The starting design was a 124-residue nanobody set against a helical surface of prephenate dehydrogenase from Pseudomonadota (the target sequence may be a single domain of the enzyme). All structures and outcomes here were computed predictions, untested by experiment.

Target sequence: MHDSVIDRLNDTLKELYHQAIDADKKLAALRAKGQAKFSAVLREDSDFITHADHFMPYVAELAEELELLSSSSEAEYQALLTRMVHKIQLLATTLGQFMRLD

Starting nanobody: QVQLVESGGGLVQAGGSLKVSCAASGRGFSDFAMAWFRQAPGKEREFVSGISSDGSTNYADSVKGRFTISRDNTKNTVSLQMDSLKPEDTAVYYCAAKLGVPGRVWHPRIIWYWGQGTQVTVSS

Residues are numbered sequentially along each chain, not by an antibody scheme. The binder used two loops, CDR1 and CDR3. In CDR1, Arg27 rested on target Ile21, while Asp31 and Phe32 lay against target Tyr17. In CDR3, Leu99 and Trp112 met that same tyrosine, and Val101 and Ile110 covered the helix bearing target Glu64, Leu66 and Glu67. Salt bridges joined binder Lys98 to target Glu67, and binder Arg109 to target Asp3 and Asp7.

Each candidate was made by substitution in the parent sequence, meaning the best binder so far. The first had glutamate in place of Asp31, which both packed against target Tyr17 and hydrogen-bonded to it. With this substitution, predicted affinity fell. The binder could not be placed reliably, so contacts offered no explanation, though glutamate's extra carbon may have carried the carboxylate past its partner.

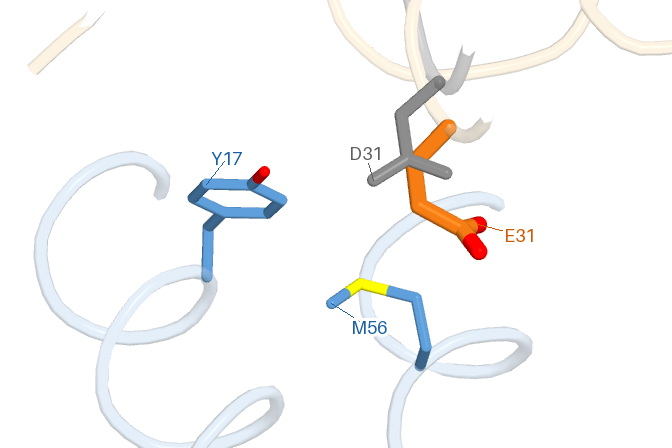
Glutamate in place of binder Asp31 near target Tyr17 and Met56, with the old side chain gray, the new one orange and target residues blue. Each close-up shows one of several predicted models, with close polar atoms joined by dashes; the description keeps to bonds found in a majority of the models.

Next came phenylalanine in place of Gly28, which only grazed target Tyr17. The binder roughly matched the parent sequence in predicted affinity. The ring reached target Ile21, but this added hydrophobic contact brought no clear benefit, and glycine stayed.

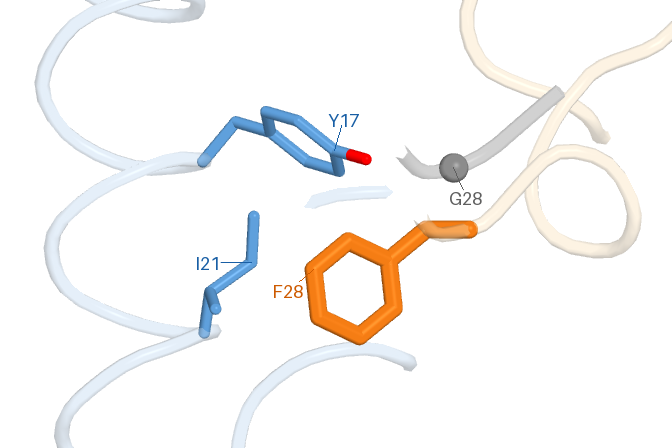
Phenylalanine in place of binder Gly28, near target Tyr17 and Ile21.

One candidate combined serine in place of Arg27, alanine in place of Gly28, glutamine in place of Asp31 and threonine in place of Arg104. Arg27 had touched target Ile21 near the like charge of target Lys25, Gly28 and Asp31 bordered target Tyr17, and Arg104 had no regular partner. The prediction was a loss of affinity. No dependable binding geometry emerged, and no single substitution could be blamed.

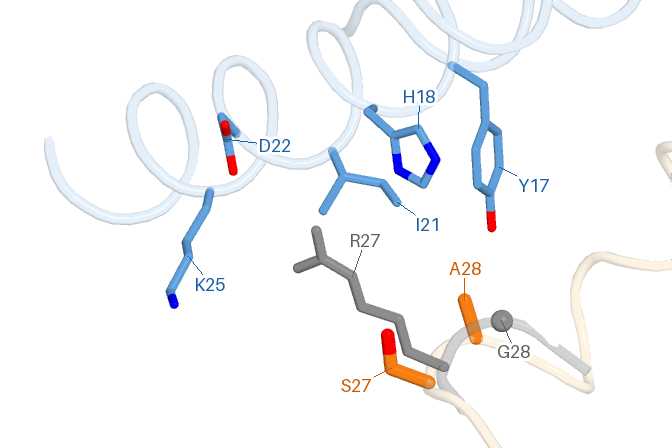
Serine and alanine in place of binder Arg27 and Gly28, near target Tyr17, Ile21 and Lys25.

Phenylalanine in place of Gly28 returned alongside methionine in place of Phe32, glutamine in place of Val101 and lysine in place of Arg109. The latter three positions had engaged target Tyr17, Glu64 and the Asp3 and Asp7 pair, respectively. Computed affinity turned out lower, and the binder's placement was uncertain. Since Phe28 alone had been neutral, the cause probably lay among the others.

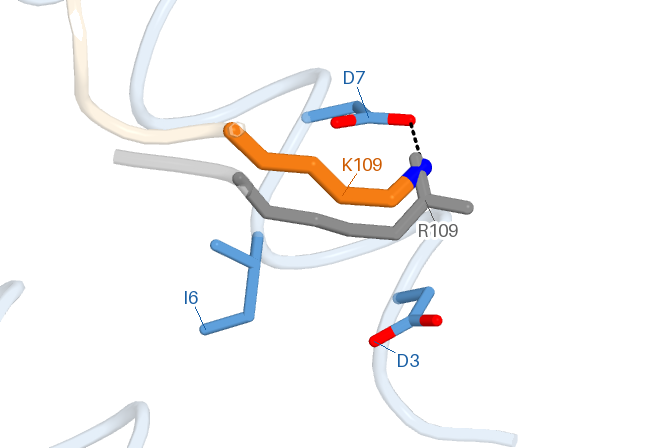
Lysine in place of binder Arg109, near target Asp3, Ile6 and Asp7.

Another candidate carried asparagine in place of Asp31, methionine in place of Leu99, tyrosine in place of Trp112 and phenylalanine in place of Tyr113. The first three had all packed against target Tyr17, while Tyr113 brushed target His18. Together these substitutions greatly weakened predicted binding, leaving no trustworthy model of the complex. Each looked conservative, but altering several neighbours of one target ring may have spoiled their joint fit.

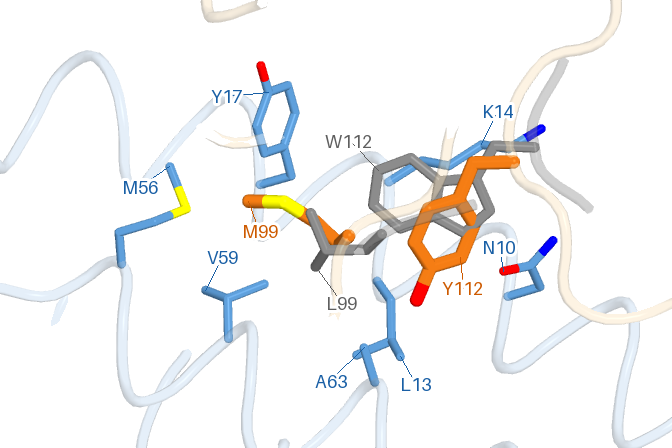
Tyrosine and methionine in place of binder Trp112 and Leu99, near target Asn10, Leu13, Tyr17 and Val59.

Asparagine was then tried in place of His107, a CDR3 residue in faint contact with target Ser70. With this substitution, predicted affinity rose, and the candidate became the parent sequence. Asn107 settled against the serine, although binder Arg109 lost its packing on target Asp7. The smaller polar side chain may have fitted this part of the loop more easily.

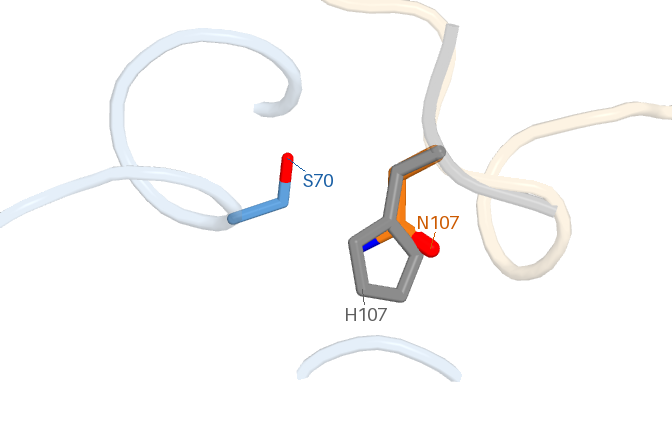
Asparagine in place of binder His107, near target Ser70.

Glycine went in place of Val105, which lay against target Ser71. This binder was predicted to perform about as well as the parent sequence, which was retained. Gly105 only skimmed target Glu67. Elsewhere, binder Asn107 gained a hydrogen bond to target Ser70 and binder Arg109 lost its backbone bond to target Asn10, so gains and losses perhaps cancelled.

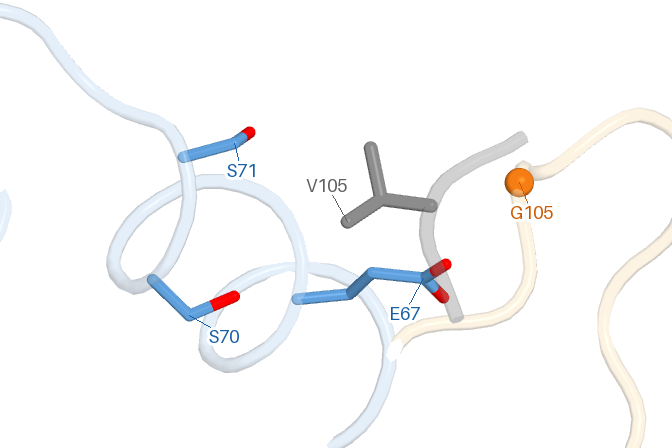
Glycine in place of binder Val105, near target Glu67, Ser70 and Ser71.

The next candidate had asparagine in place of Ser52 in CDR2, leucine in place of Lys98, arginine in place of Ile111 and phenylalanine in place of Trp112. Ser52 and Ile111 had made little or no contact, whereas Lys98 paired with target Glu67 and Trp112 hydrogen-bonded to target Asn10. The predicted outcome was a large loss of affinity, with no reliable pose. Leucine and phenylalanine side chains cannot make those polar interactions, a plausible cause that this candidate did not isolate.

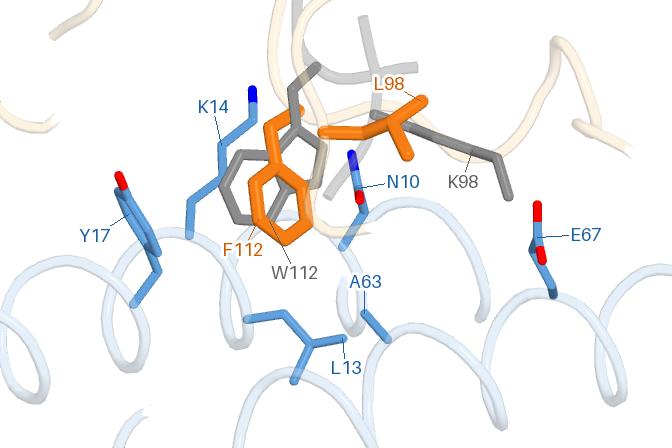
Phenylalanine and leucine in place of binder Trp112 and Lys98, near target Asn10, Tyr17 and Glu67.

Tyrosine in place of Arg27 came together with aspartate in place of Gly100, asparagine in place of Val105 and leucine in place of Ile110. In the parent sequence, Arg27 now merely grazed target Tyr17, Gly100 had no steady partner, Val105 touched target Ser71, and Ile110 covered target Leu66 and Glu67. Predicted affinity turned out far higher, and all four were carried forward.

Tyr27 packed against target Ile21, and Asn105 hydrogen-bonded to target Ser70 and the backbone of target Glu67. Leu110 kept isoleucine's partners, while Asp100 made no lasting contact. Better packing and new hydrogen bonds may both have helped, but their shares could not be separated here.

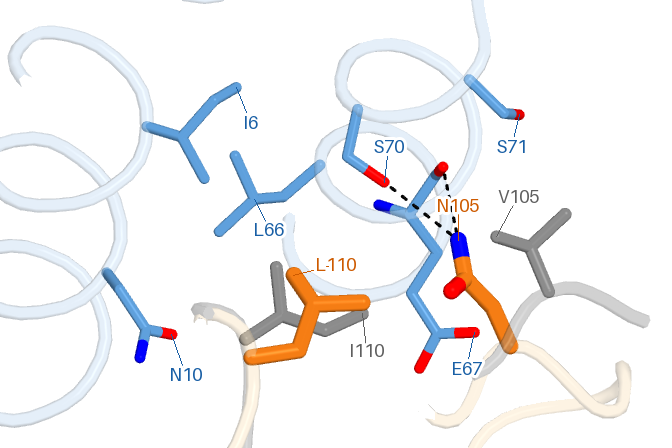
Leucine and asparagine in place of binder Ile110 and Val105, near target Leu66, Glu67, Ser70 and Ser71.

Tyrosine was put in place of Gly103, which had no consistent contact with the target. The substitution strengthened predicted binding and joined the parent sequence. The ring lay against target Glu67, while binder Val101 and Asn105 gave up contacts with that residue. Glutamate has a short hydrocarbon stem beneath its charge, and a broad ring may have covered it better.

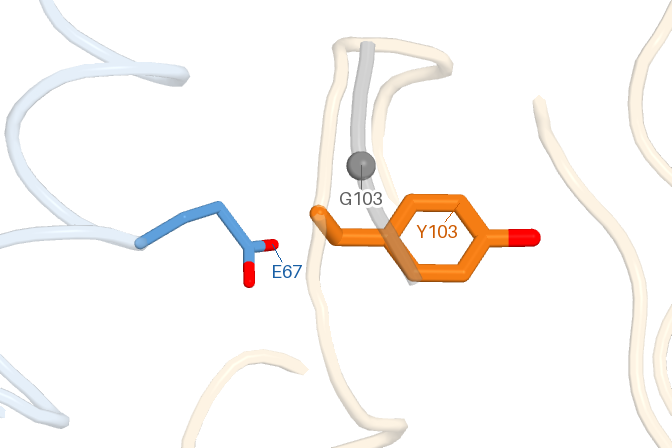
Tyrosine in place of binder Gly103, near target Glu67.

Aspartate was tried in place of Trp112, which spread across target Leu13, Lys14 and Tyr17 and hydrogen-bonded to target Asn10. With this substitution, predicted affinity fell sharply. The binder had no convincing placement, and a small charged group presumably could not replace the indole's wide nonpolar face.

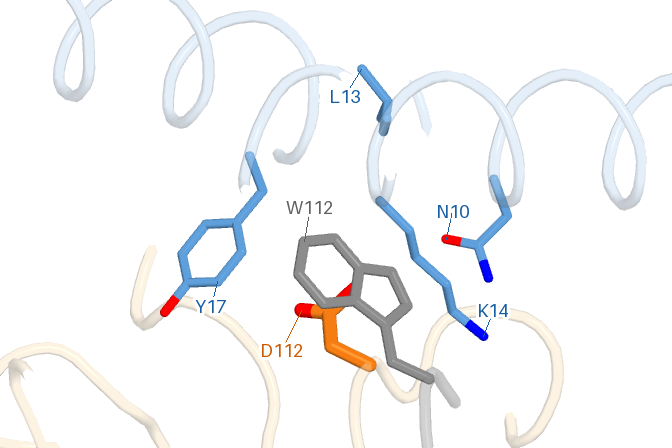
Aspartate in place of binder Trp112, near target Asn10, Leu13, Lys14 and Tyr17.

Arginine went in place of Val101, which nestled against target Ala60, Ala63 and Glu64. The binder was predicted to underperform the parent sequence by a wide margin. Arg101 formed a salt bridge with target Glu67 but no longer touched target Ala60. A surface lined with alanines probably suited a compact nonpolar residue, and that glutamate already had a partner in binder Lys98.

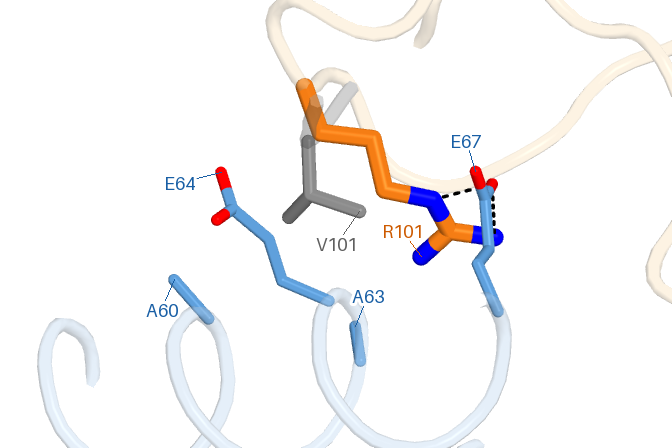
Arginine in place of binder Val101, near target Ala60, Ala63, Glu64 and Glu67.

Isoleucine in place of Leu110 restored the starting residue over target Leu66 and Glu67. The prediction was a loss of affinity, suggesting that leucine had contributed to the earlier combined gain. Ile110 touched the same residues, but binder Val101 shifted from target Ala60 toward Glu67. Branching closer to the backbone may have changed how the loop sat.

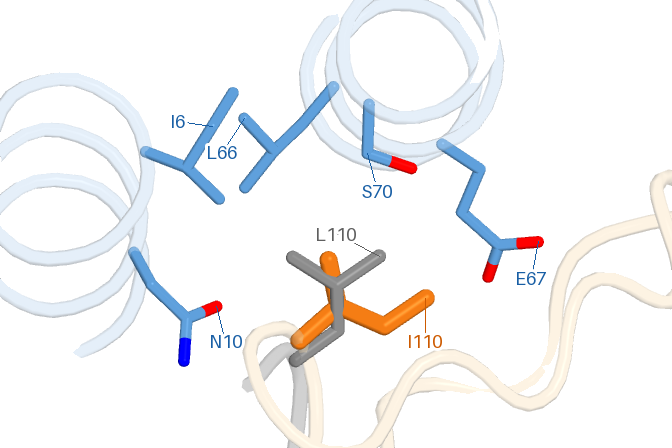
Isoleucine in place of binder Leu110, near target Ile6, Asn10, Leu66 and Glu67.

Isoleucine was also tried in place of Trp112, the residue spanning target Asn10, Leu13, Lys14 and Tyr17. Modelled affinity came out lower. Of those partners, Ile112 kept only Lys14. The loss was milder than with aspartate, suggesting that nonpolar character helped but could not make up for tryptophan's reach and side-chain hydrogen bond.

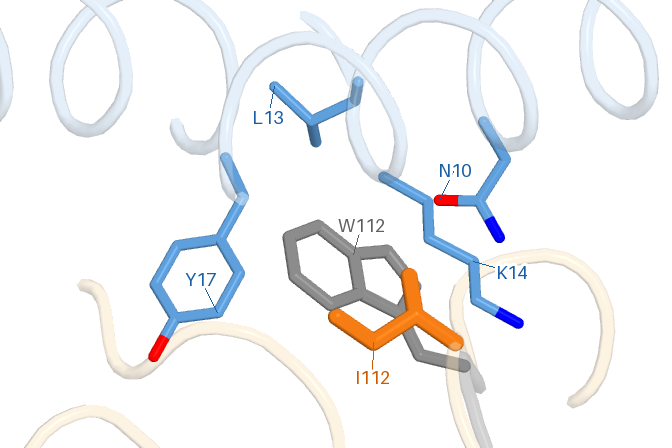
Isoleucine in place of binder Trp112, near target Asn10, Leu13, Lys14 and Tyr17.

A further candidate combined histidine in place of Gly28, isoleucine in place of Leu99, leucine in place of Val101 and arginine in place of Tyr103. Gly28 had grazed target Tyr17 and Leu99 had pressed on it, while Val101 met target Ala60, Ala63 and Glu64, and Tyr103 covered target Glu67. These substitutions greatly weakened predicted binding. His28 reached target Ile21, but Ile99 and Arg103 made only glancing contacts, and Leu101 traded target Ala60 for Glu67. Looser CDR3 packing overall was a likely cause.

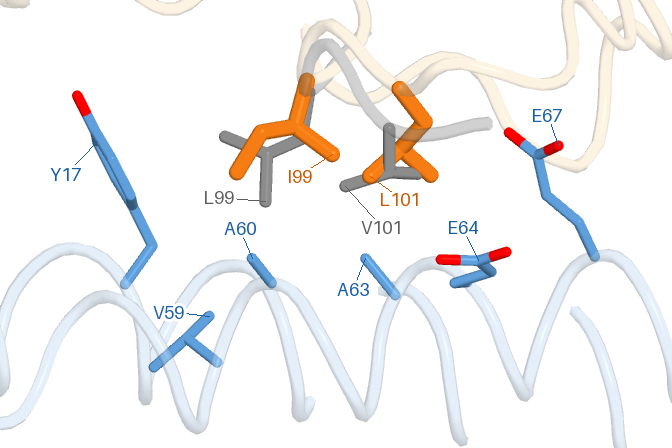
Leucine and isoleucine in place of binder Val101 and Leu99, near target Tyr17, Ala60, Ala63 and Glu64.

Phenylalanine went in place of Pro102, which rested on target Glu64. With this substitution, expected affinity fell. Phe102 made a backbone hydrogen bond to that glutamate but no longer packed against it, and binder Val101 again left target Ala60. Proline's rigidity may have held the loop in a useful shape.

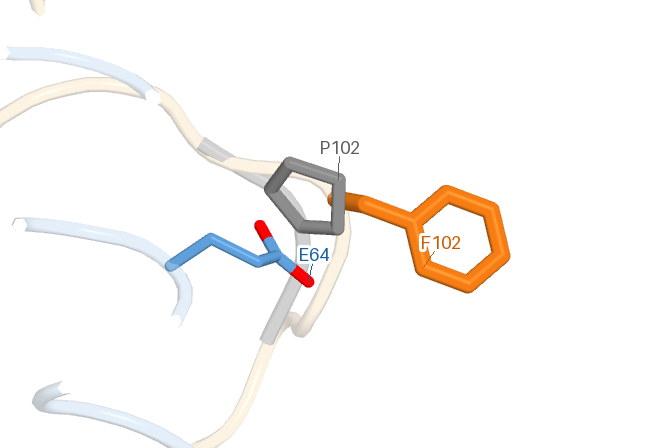
Phenylalanine in place of binder Pro102, near target Glu64.

Then came tyrosine in place of Lys98, lysine in place of Pro102, histidine in place of Arg109 and valine in place of Leu110. Lys98 had formed a salt bridge with target Glu67, as had Arg109 with target Asp3 and Asp7, while Pro102 touched target Glu64 and Leu110 covered target Leu66 and Glu67. The binder fell far short of the parent sequence in predicted affinity. Tyr98 and His109 offered hydrogen bonds where the salt bridges had been, Lys102 scarcely reached the target, and Val110 kept leucine's partners. Lost charge pairing probably contributed, though its effect was not isolated.

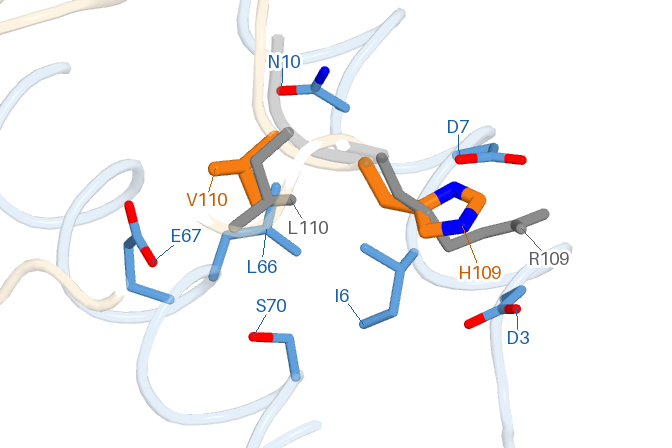
Histidine and valine in place of binder Arg109 and Leu110, near target Asp3, Asp7, Leu66 and Glu67.

Histidine was put back in place of Asn107, which by now only brushed target Ser70. The predicted outcome was a large loss of affinity. His107 found no steady partner, and binder Val101 and Tyr113 lost their packing on target Ala60 and Lys14, respectively. Direct contacts hardly explained so large an effect, which may have arisen through loop shape.

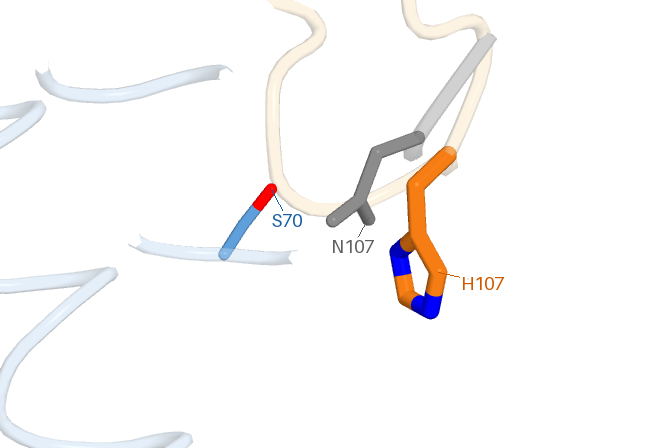
Histidine in place of binder Asn107, near target Ser70.

Isoleucine was tried in place of Arg109, which paired with target Asp3 and Asp7 and made a backbone hydrogen bond to target Asn10. Computed affinity turned out lower. Ile109 packed against target Asp3, Ile6 and Asp7, but the polar interactions were gone. Nonpolar contact apparently could not replace a positive charge at this acidic patch.

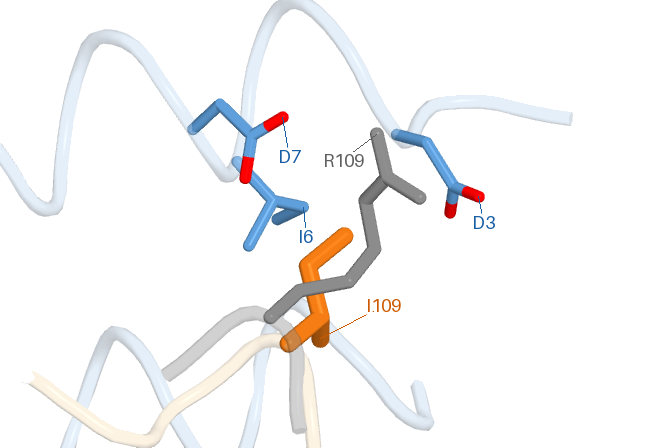
Isoleucine in place of binder Arg109, near target Asp3, Ile6 and Asp7.

The best design overall carried Tyr27, Asp100, Tyr103, Asn105, Asn107 and Leu110. It was predicted to bind far better than the starting nanobody, with a confidently modelled interface.

Final sequence: QVQLVESGGGLVQAGGSLKVSCAASGYGFSDFAMAWFRQAPGKEREFVSGISSDGSTNYADSVKGRFTISRDNTKNTVSLQMDSLKPEDTAVYYCAAKLDVPYRNWNPRLIWYWGQGTQVTVSS

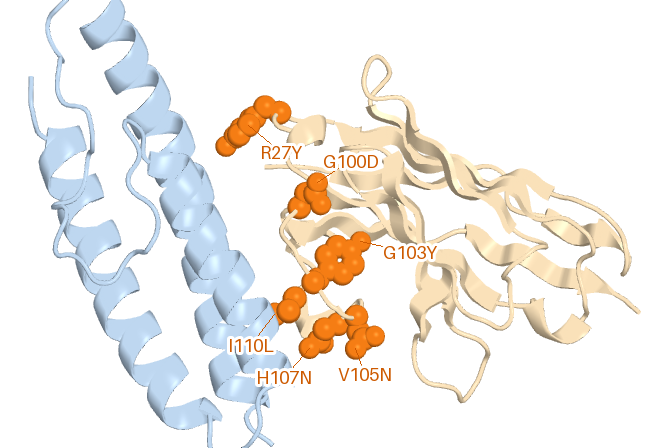
The whole final complex, with the target pale blue, the binder pale orange and side chains that differ from the start as orange spheres.

The predictions favored an interface carried mainly by CDR3. Binder position 112 called for tryptophan, broad enough to cover target Leu13, Lys14 and Tyr17 while hydrogen-bonding to target Asn10. Binder Asp31, Phe32 and Leu99 completed the cluster around target Tyr17, with aspartate preferred to the longer glutamate. The target's acidic residues were best met by positive charge from binder Arg109 and probably Lys98, which was never changed alone. Along the target helix from Ala60 to Ser70, the preferred binder residues were a compact valine at 101, proline at 102, tyrosine at 103, asparagine over histidine at 107 and leucine over isoleucine at 110. Binder Tyr27, Asp100 and Asn105 were supported only as part of a group.

The predictions argued against shrinking binder Trp112, removing the charge at 109, putting a long charged side chain at 101, or assuming that a conservative substitution would be harmless. They also favored keeping binder Val101 seated on target Ala60, a contact that many poorer candidates lost even as they gained others.